# Side-chain edits in a minibinder against a MerR family regulator

The binder covers a helical surface on a MerR family transcriptional regulator from Actinomycetota. This surface runs from a patch of small, mostly nonpolar side chains to a cluster of glutamates and arginines, with further acidic residues alongside.

Target sequence: MSPGGAAQRIDNAEDQAHTEHRQIGDVAERTGLSLRTIRYYEEVALVAPSARSHGGFRLYTEADIARFALVARMRPLGFSLDEMRDLLEALDTTTRIGVGPGERAGAQARVSVFQASVEERVAGLRRQLDAAETLARSLRSEALLSPDVVVTTPEDALAAHYATERVL

Starting design, an 85-residue minibinder: NNGLTPEEQASHDASLRRIGRRVLKALQNRLYAFKAEKPDDKKAQRAFIRELVKIAKKEMVKHGPLGRRIYAILKPKLRALLDEP

Predicted starting complex, target first:
């Protein structure tokens, strides 16, 4: 039993999984997604494992993990499942063997449009970050000046300075 | 009418117009790349521009009436690129 069975045992399967495929636990660790979320994305046909092991376990390629990682970044940005599905289909088409050059060029254009949308969302987040940092600086200035004085902007600090000078 | 203050509506409208400009530039660049790969195949270039117009429509129309108006601006700009050289 050992010779033939050993050749098909855990060592061979783990070596193959190490080189070509990963299991759902590796996907979760690398993407930060829960096992439940990974299974949900398969259920809704957003990302699926490329293969199943002889024992029925889900097997994921590096490309599959990259798709999950992409989705993990897109969800917090407010992309819908349909938007994410459309992008993943376009990306797959850009890399699929046997796709005609016209179909590939169209998929590349779809990805470029999605990139444009992402760039605007990033720009919007930058504006929000700048506003938040301005608020934080104003509140820090309030704490440094006095508990009894409310200073929320650099203009408020300047006004307080001039008010003090006039008392002199 | 959609629960937004006038300032929120203006900000939303400005963001959508910025998306439109980014989409136009992205699709122009894809067309330039396609023309560089197929410089003598005008039939393929025309077919590709029709596809780019469809892609622009799909992206912008999902944003409602302003999206449709922005698409109406993008369409002739994309088609003008067909008239080359």

The binder's first helix follows the target from Ala105 to Arg127. Its second helix lies against target Ala105, Ala109, Arg110 and Val113 and also reaches Glu83 and Asp86. All structures and outcomes here are predictions, with no measured affinities behind them. Each mutant is made from and compared with the current lead, initially the starting design.

## Isoleucine 55 to valine

Changing isoleucine 55 to valine ranks worse. On the binder's second helix, Ile55 rests against target Ala109, Arg110 and Val113. Valine, one carbon smaller, no longer reaches Ala109. Binder Glu59 gains a hydrogen bond to target Ser117, but this apparently does not repay the lost packing.

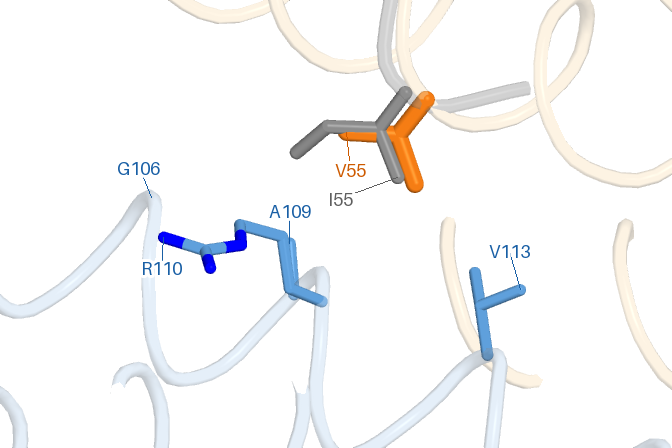
Isoleucine 55 to valine beside target Ala109, Arg110 and Val113, with the old side chain gray, the new one orange and target residues blue. These views use one predicted model apiece and draw its polar contacts as dashes; some don't hold up in repeat predictions, and the text doesn't count them.

## Lysine 62 to asparagine

The edit of lysine 62 to asparagine is predicted to be severely damaging. Lys62, on the second helix, forms a salt bridge with target Glu83, whereas the mutant cannot be placed reliably on the target. Short, neutral asparagine probably lacks both the reach and the charge that this acidic site favors.

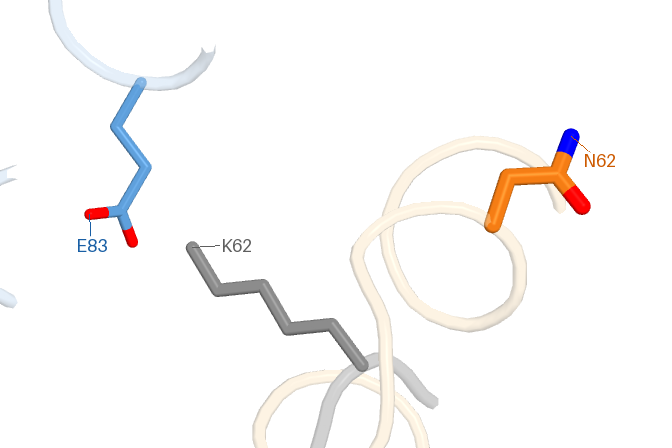
Lysine 62 to asparagine, overlaid on the earlier pose near target Glu83.

## Glutamate 59 to aspartate

With glutamate 59 to aspartate, predicted affinity decreases sharply. Glu59 on the second helix leans against target Val113, and the mutant's binding position is uncertain. Since aspartate keeps the charge, the likely cause is the missing methylene group: a charged side chain can also pack through its carbon stem.

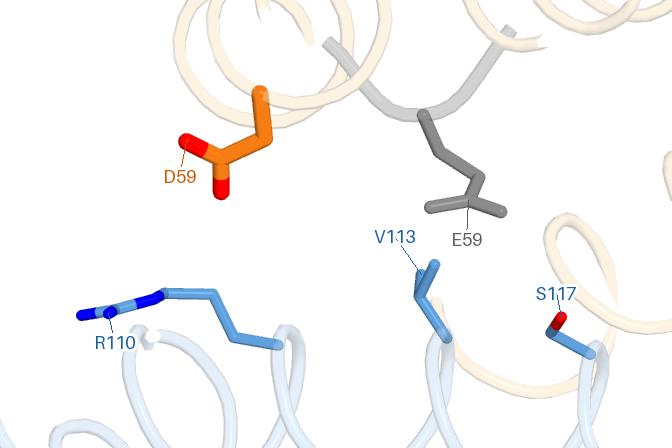
Glutamate 59 to aspartate, superimposed on the earlier pose with target Arg110, Val113 and Ser117.

## Tyrosine 32 to arginine

The mutant carrying tyrosine 32 to arginine underperforms badly in silico. Tyr32, on the first helix, has no consistent contact with the target, yet the mutant yields no dependable complex. The contacts do not explain this, though an effect on the binder's own fold is possible.

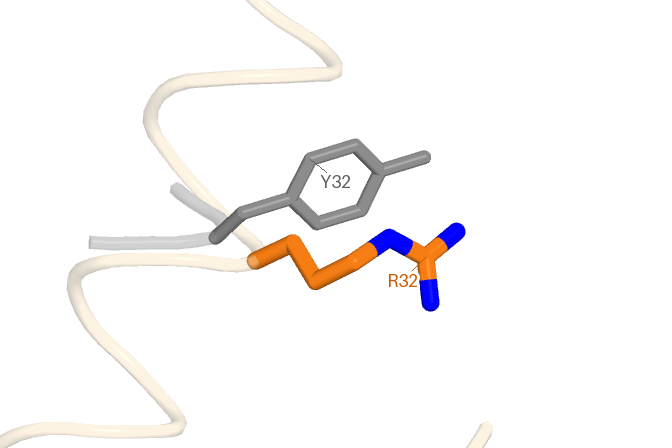
Tyrosine 32 to arginine, overlaid on the earlier pose, with no target residue near enough to draw.

## Phenylalanine 34 to methionine

Changing phenylalanine 34 to methionine is expected to hurt greatly. Phe34 on the first helix covers target Ala105, and with methionine the model finds no convincing arrangement. A broad, rigid ring may cover so small a residue better than a flexible chain does.

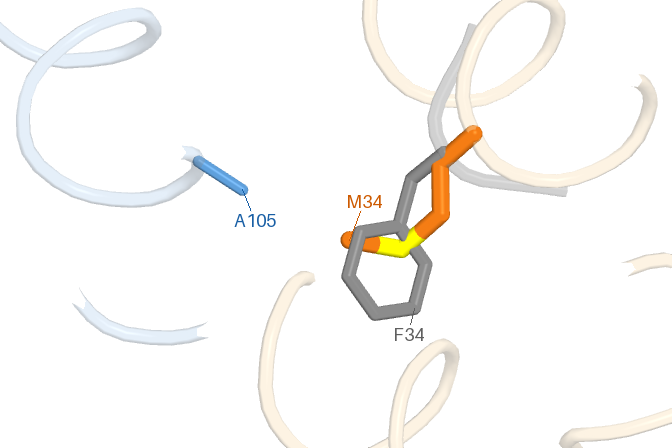
Phenylalanine 34 to methionine, placed on the earlier pose beside target Ala105.

## Serine 15 to asparagine

Serine 15 to asparagine ranks far worse. On the first helix, Ser15 hydrogen-bonds to target Glu120, while the mutant's contacts cannot be assigned. Asparagine can also donate a hydrogen bond, so its larger size or different geometry may be the difficulty.

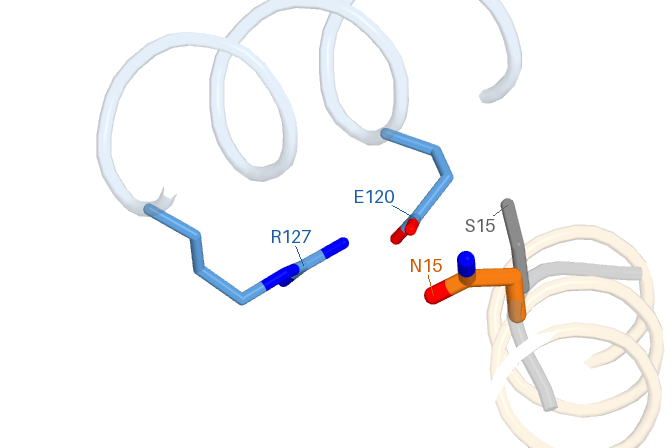
Serine 15 to asparagine, overlaid on the earlier pose near target Glu120 and Arg127.

## Alanine 26 to leucine

Predicted affinity decreases steeply with alanine 26 to leucine. Ala26 sits against target Ser112, and the mutant has no well-defined placement. The first helix probably passes too close to the target here to accommodate leucine.

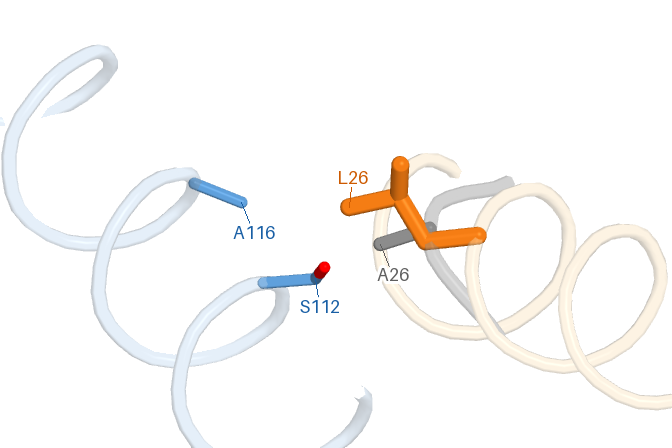
Alanine 26 to leucine beside target Ser112 and Ala116.

## Serine 11 to glutamate

Serine 11 to glutamate is predicted to be advantageous. Ser11, early in the first helix, makes no lasting target contact. The longer, negatively charged glutamate forms a salt bridge with target Arg127, which plausibly accounts for the gain. This mutant becomes the current lead, and Glu11 is carried forward.

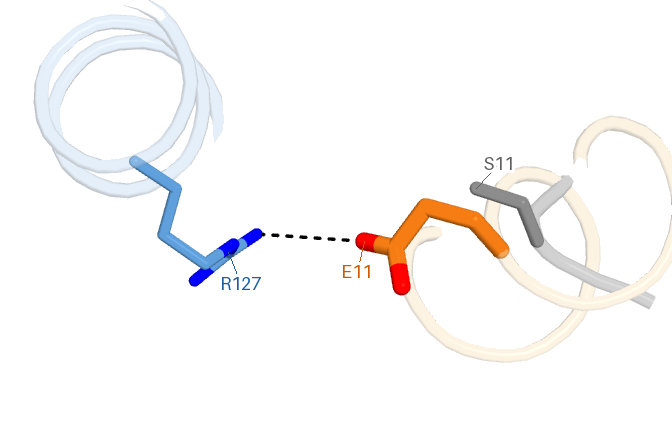
Serine 11 to glutamate beside target Arg127.

## Arginine 22 to isoleucine

Changing arginine 22 to isoleucine ranks far worse than the current lead. From the first helix, Arg22 lies along target Ala116, Glu119 and Glu120 and forms salt bridges with those glutamates. No reliable complex emerges with isoleucine, probably because it offers neither the length nor the positive charge suited to this acidic patch.

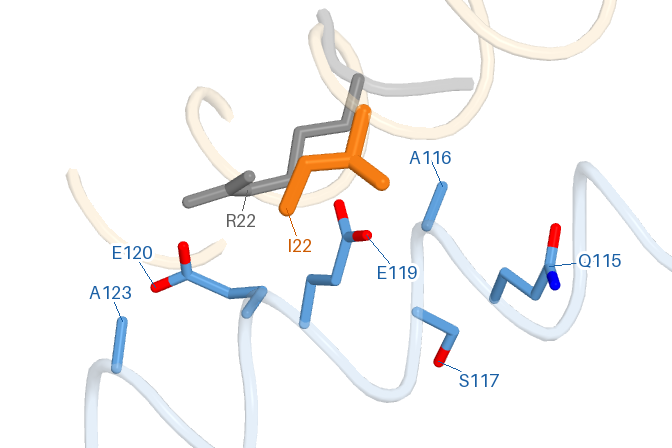
Arginine 22 to isoleucine, superimposed on the earlier pose near target Ala116, Glu119 and Glu120.

## Leucine 27 to lysine

Leucine 27 to lysine is predicted to be highly damaging. In the current lead, Leu27 on the first helix nestles against target Val113, but the mutant's position is unresolved. Burying a charge against a nonpolar side chain is the likely cost.

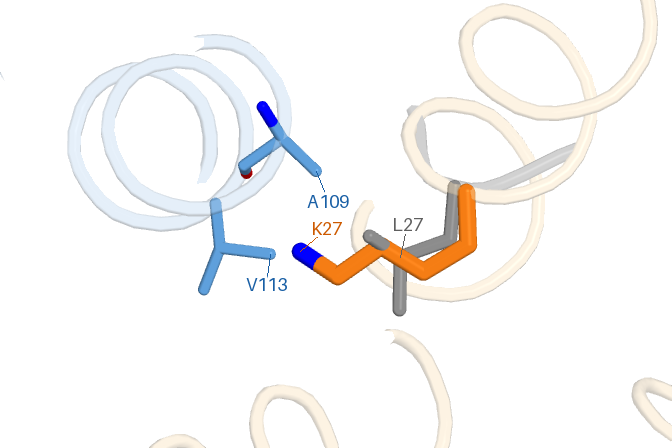
Leucine 27 to lysine, overlaid on the earlier pose with target Ala109 and Val113.

## Arginine 30 to threonine

Arginine 30 to threonine is predicted to be tolerated, ranking about level with the current lead. Arg30 on the first helix hydrogen-bonds to target Gln108 and lies across Gln108, Ala109 and Ser112. Threonine retains only the Ala109 contact, and binder Ile55 loses its own contact with that residue. The arginine's extra interactions therefore seem dispensable. The edit is not carried forward.

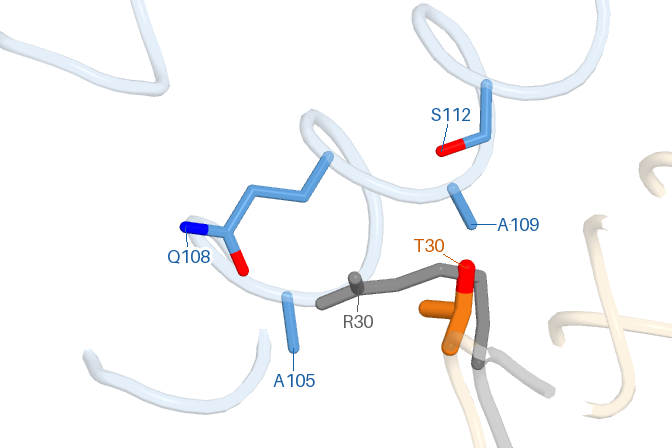
Arginine 30 to threonine among target Ala105, Gln108, Ala109 and Ser112.

## Arginine 18 to lysine

With arginine 18 to lysine, the mutant underperforms in silico. Arg18 on the first helix both touches target Glu120 and forms a salt bridge with it, despite the nearby positive charge of target Arg127. Lysine keeps the packing and the like-charged neighbor but loses the bridge, perhaps because it is shorter. New packing between binder Ser15 and target Glu120 apparently does not compensate.

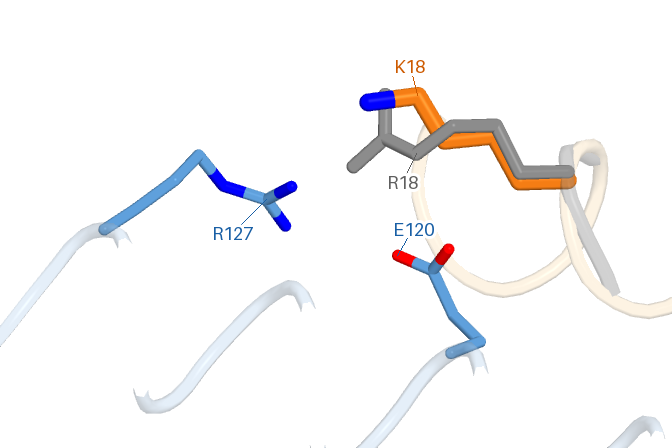
Arginine 18 to lysine near target Glu120 and Arg127.

## Arginine 30 to isoleucine

Arginine 30 to isoleucine is expected to hurt severely. Where Arg30 meets target Gln108, Ala109 and Ser112, the mutant gives no trustworthy interface. Losing arginine cannot be the whole reason, since threonine is tolerated, and threonine shares isoleucine's branching next to the backbone. Greater bulk without a polar group may matter, but the contacts leave this open.

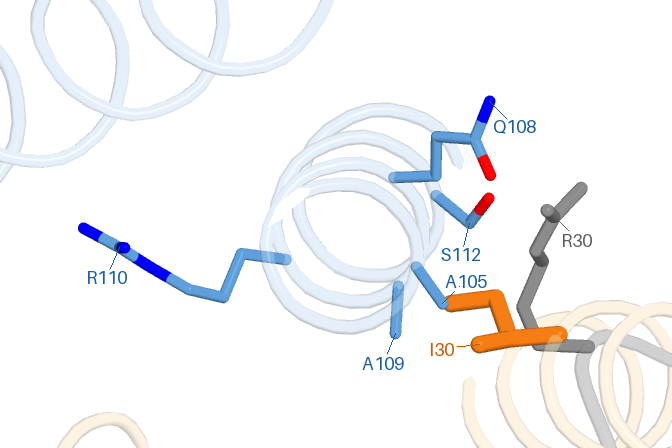
Arginine 30 to isoleucine, placed on the earlier pose near target Gln108, Ala109 and Ser112.

## Serine 15 to lysine

Changing serine 15 to lysine ranks much worse. Lysine might seem a natural partner for target Glu120, which accepts the serine's hydrogen bond, yet the model cannot settle on a bound arrangement. Together with the asparagine mutant, this suggests that the site favors a small side chain.

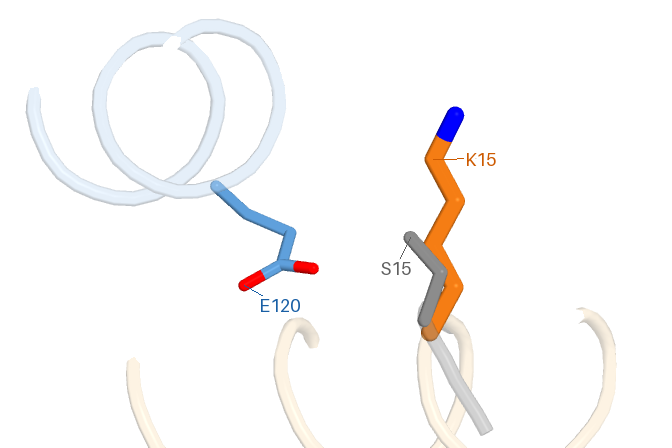
Serine 15 to lysine, overlaid on the earlier pose beside target Glu120.

## Arginine 18 to glutamate

Predicted affinity decreases with arginine 18 to glutamate. The new side chain still touches target Glu120, but like charges now meet where the salt bridge was. Removing the positive charge near target Arg127 seems insufficient to offset this. As with lysine, the result points to the value of the bridge.

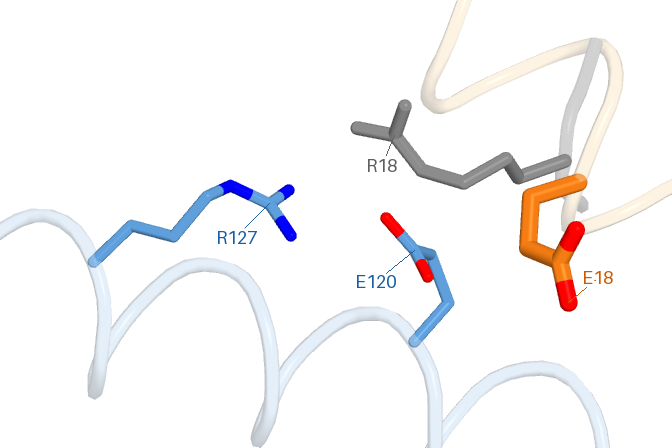
Arginine 18 to glutamate near target Glu120 and Arg127.

## Isoleucine 19 to leucine

The mutant with isoleucine 19 to leucine outperforms the current lead in silico. Ile19 on the first helix contacts target Glu120, and leucine keeps that contact while also reaching Ser117. The side chains are the same size, so branching farther from the backbone probably improves the fit. Leu19 joins Glu11 in the current lead.

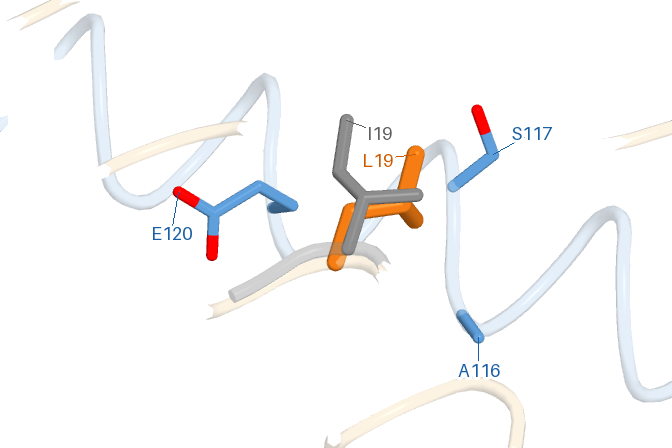
Isoleucine 19 to leucine beside target Ala116, Ser117 and Glu120.

## Leucine 52 to isoleucine

Leucine 52 to isoleucine leaves predicted affinity essentially unchanged. From the second helix, either side chain only grazes target Ala109, so the difference in shape probably matters little to the interface. The current lead keeps Leu52.

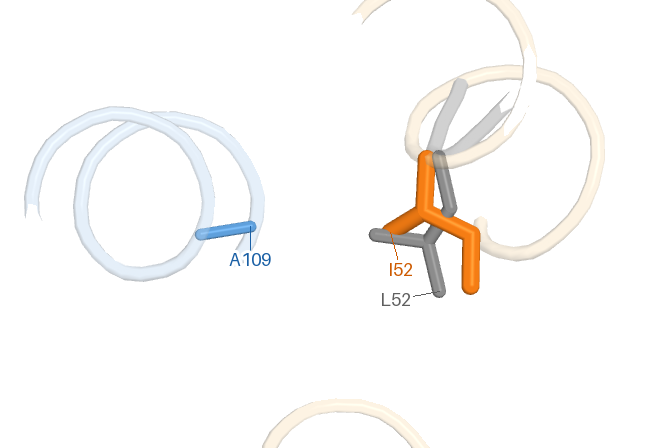
Leucine 52 to isoleucine near target Ala109.

## Serine 11 to glutamate with isoleucine 19 to leucine

The best design overall carries serine 11 to glutamate and isoleucine 19 to leucine. It ranks far better than the starting design, and its interface is modelled with confidence.

Final sequence: NNGLTPEEQAEHDASLRRLGRRVLKALQNRLYAFKAEKPDDKKAQRAFIRELVKIAKKEMVKHGPLGRRIYAILKPKLRALLDEP

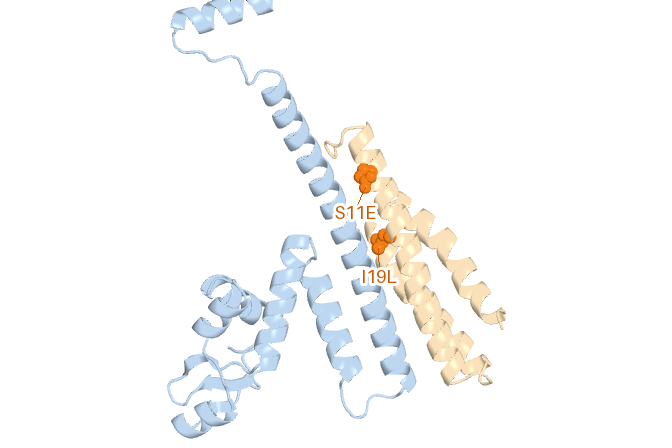
The whole final complex, with the target pale blue, the binder pale orange and the changed side chains, Glu11 and Leu19, as orange spheres.

On the target's charged surface, the predictions favor long side chains of opposite charge: binder Glu11 for target Arg127, Arg18 for Glu120, Arg22 for Glu119 and Glu120, and Lys62 for Glu83. Among these, they prefer a small hydrogen-bonding serine at binder position 15 and leucine at 19, against target Ser117 and Glu120.

Over target Ala105, Ala109 and Val113, they favor close packing from binder Phe34, Ile55, Leu27 and the full length of Glu59, with little Ala26 facing target Ser112. Binder position 30 accepts arginine or threonine, and 52 accepts leucine or isoleucine. Binder Val23, Phe48 and Lys58 also meet the target but remain untested.

The predictions argue against enlarging binder residues 15 or 26, shortening 55 or 59, putting a charge at 27 or isoleucine at 30, and giving up the salt bridges at 18, 22 or 62. They also favor keeping the aromatic rings at 34 and 32, even though the latter has no stable contact with the target.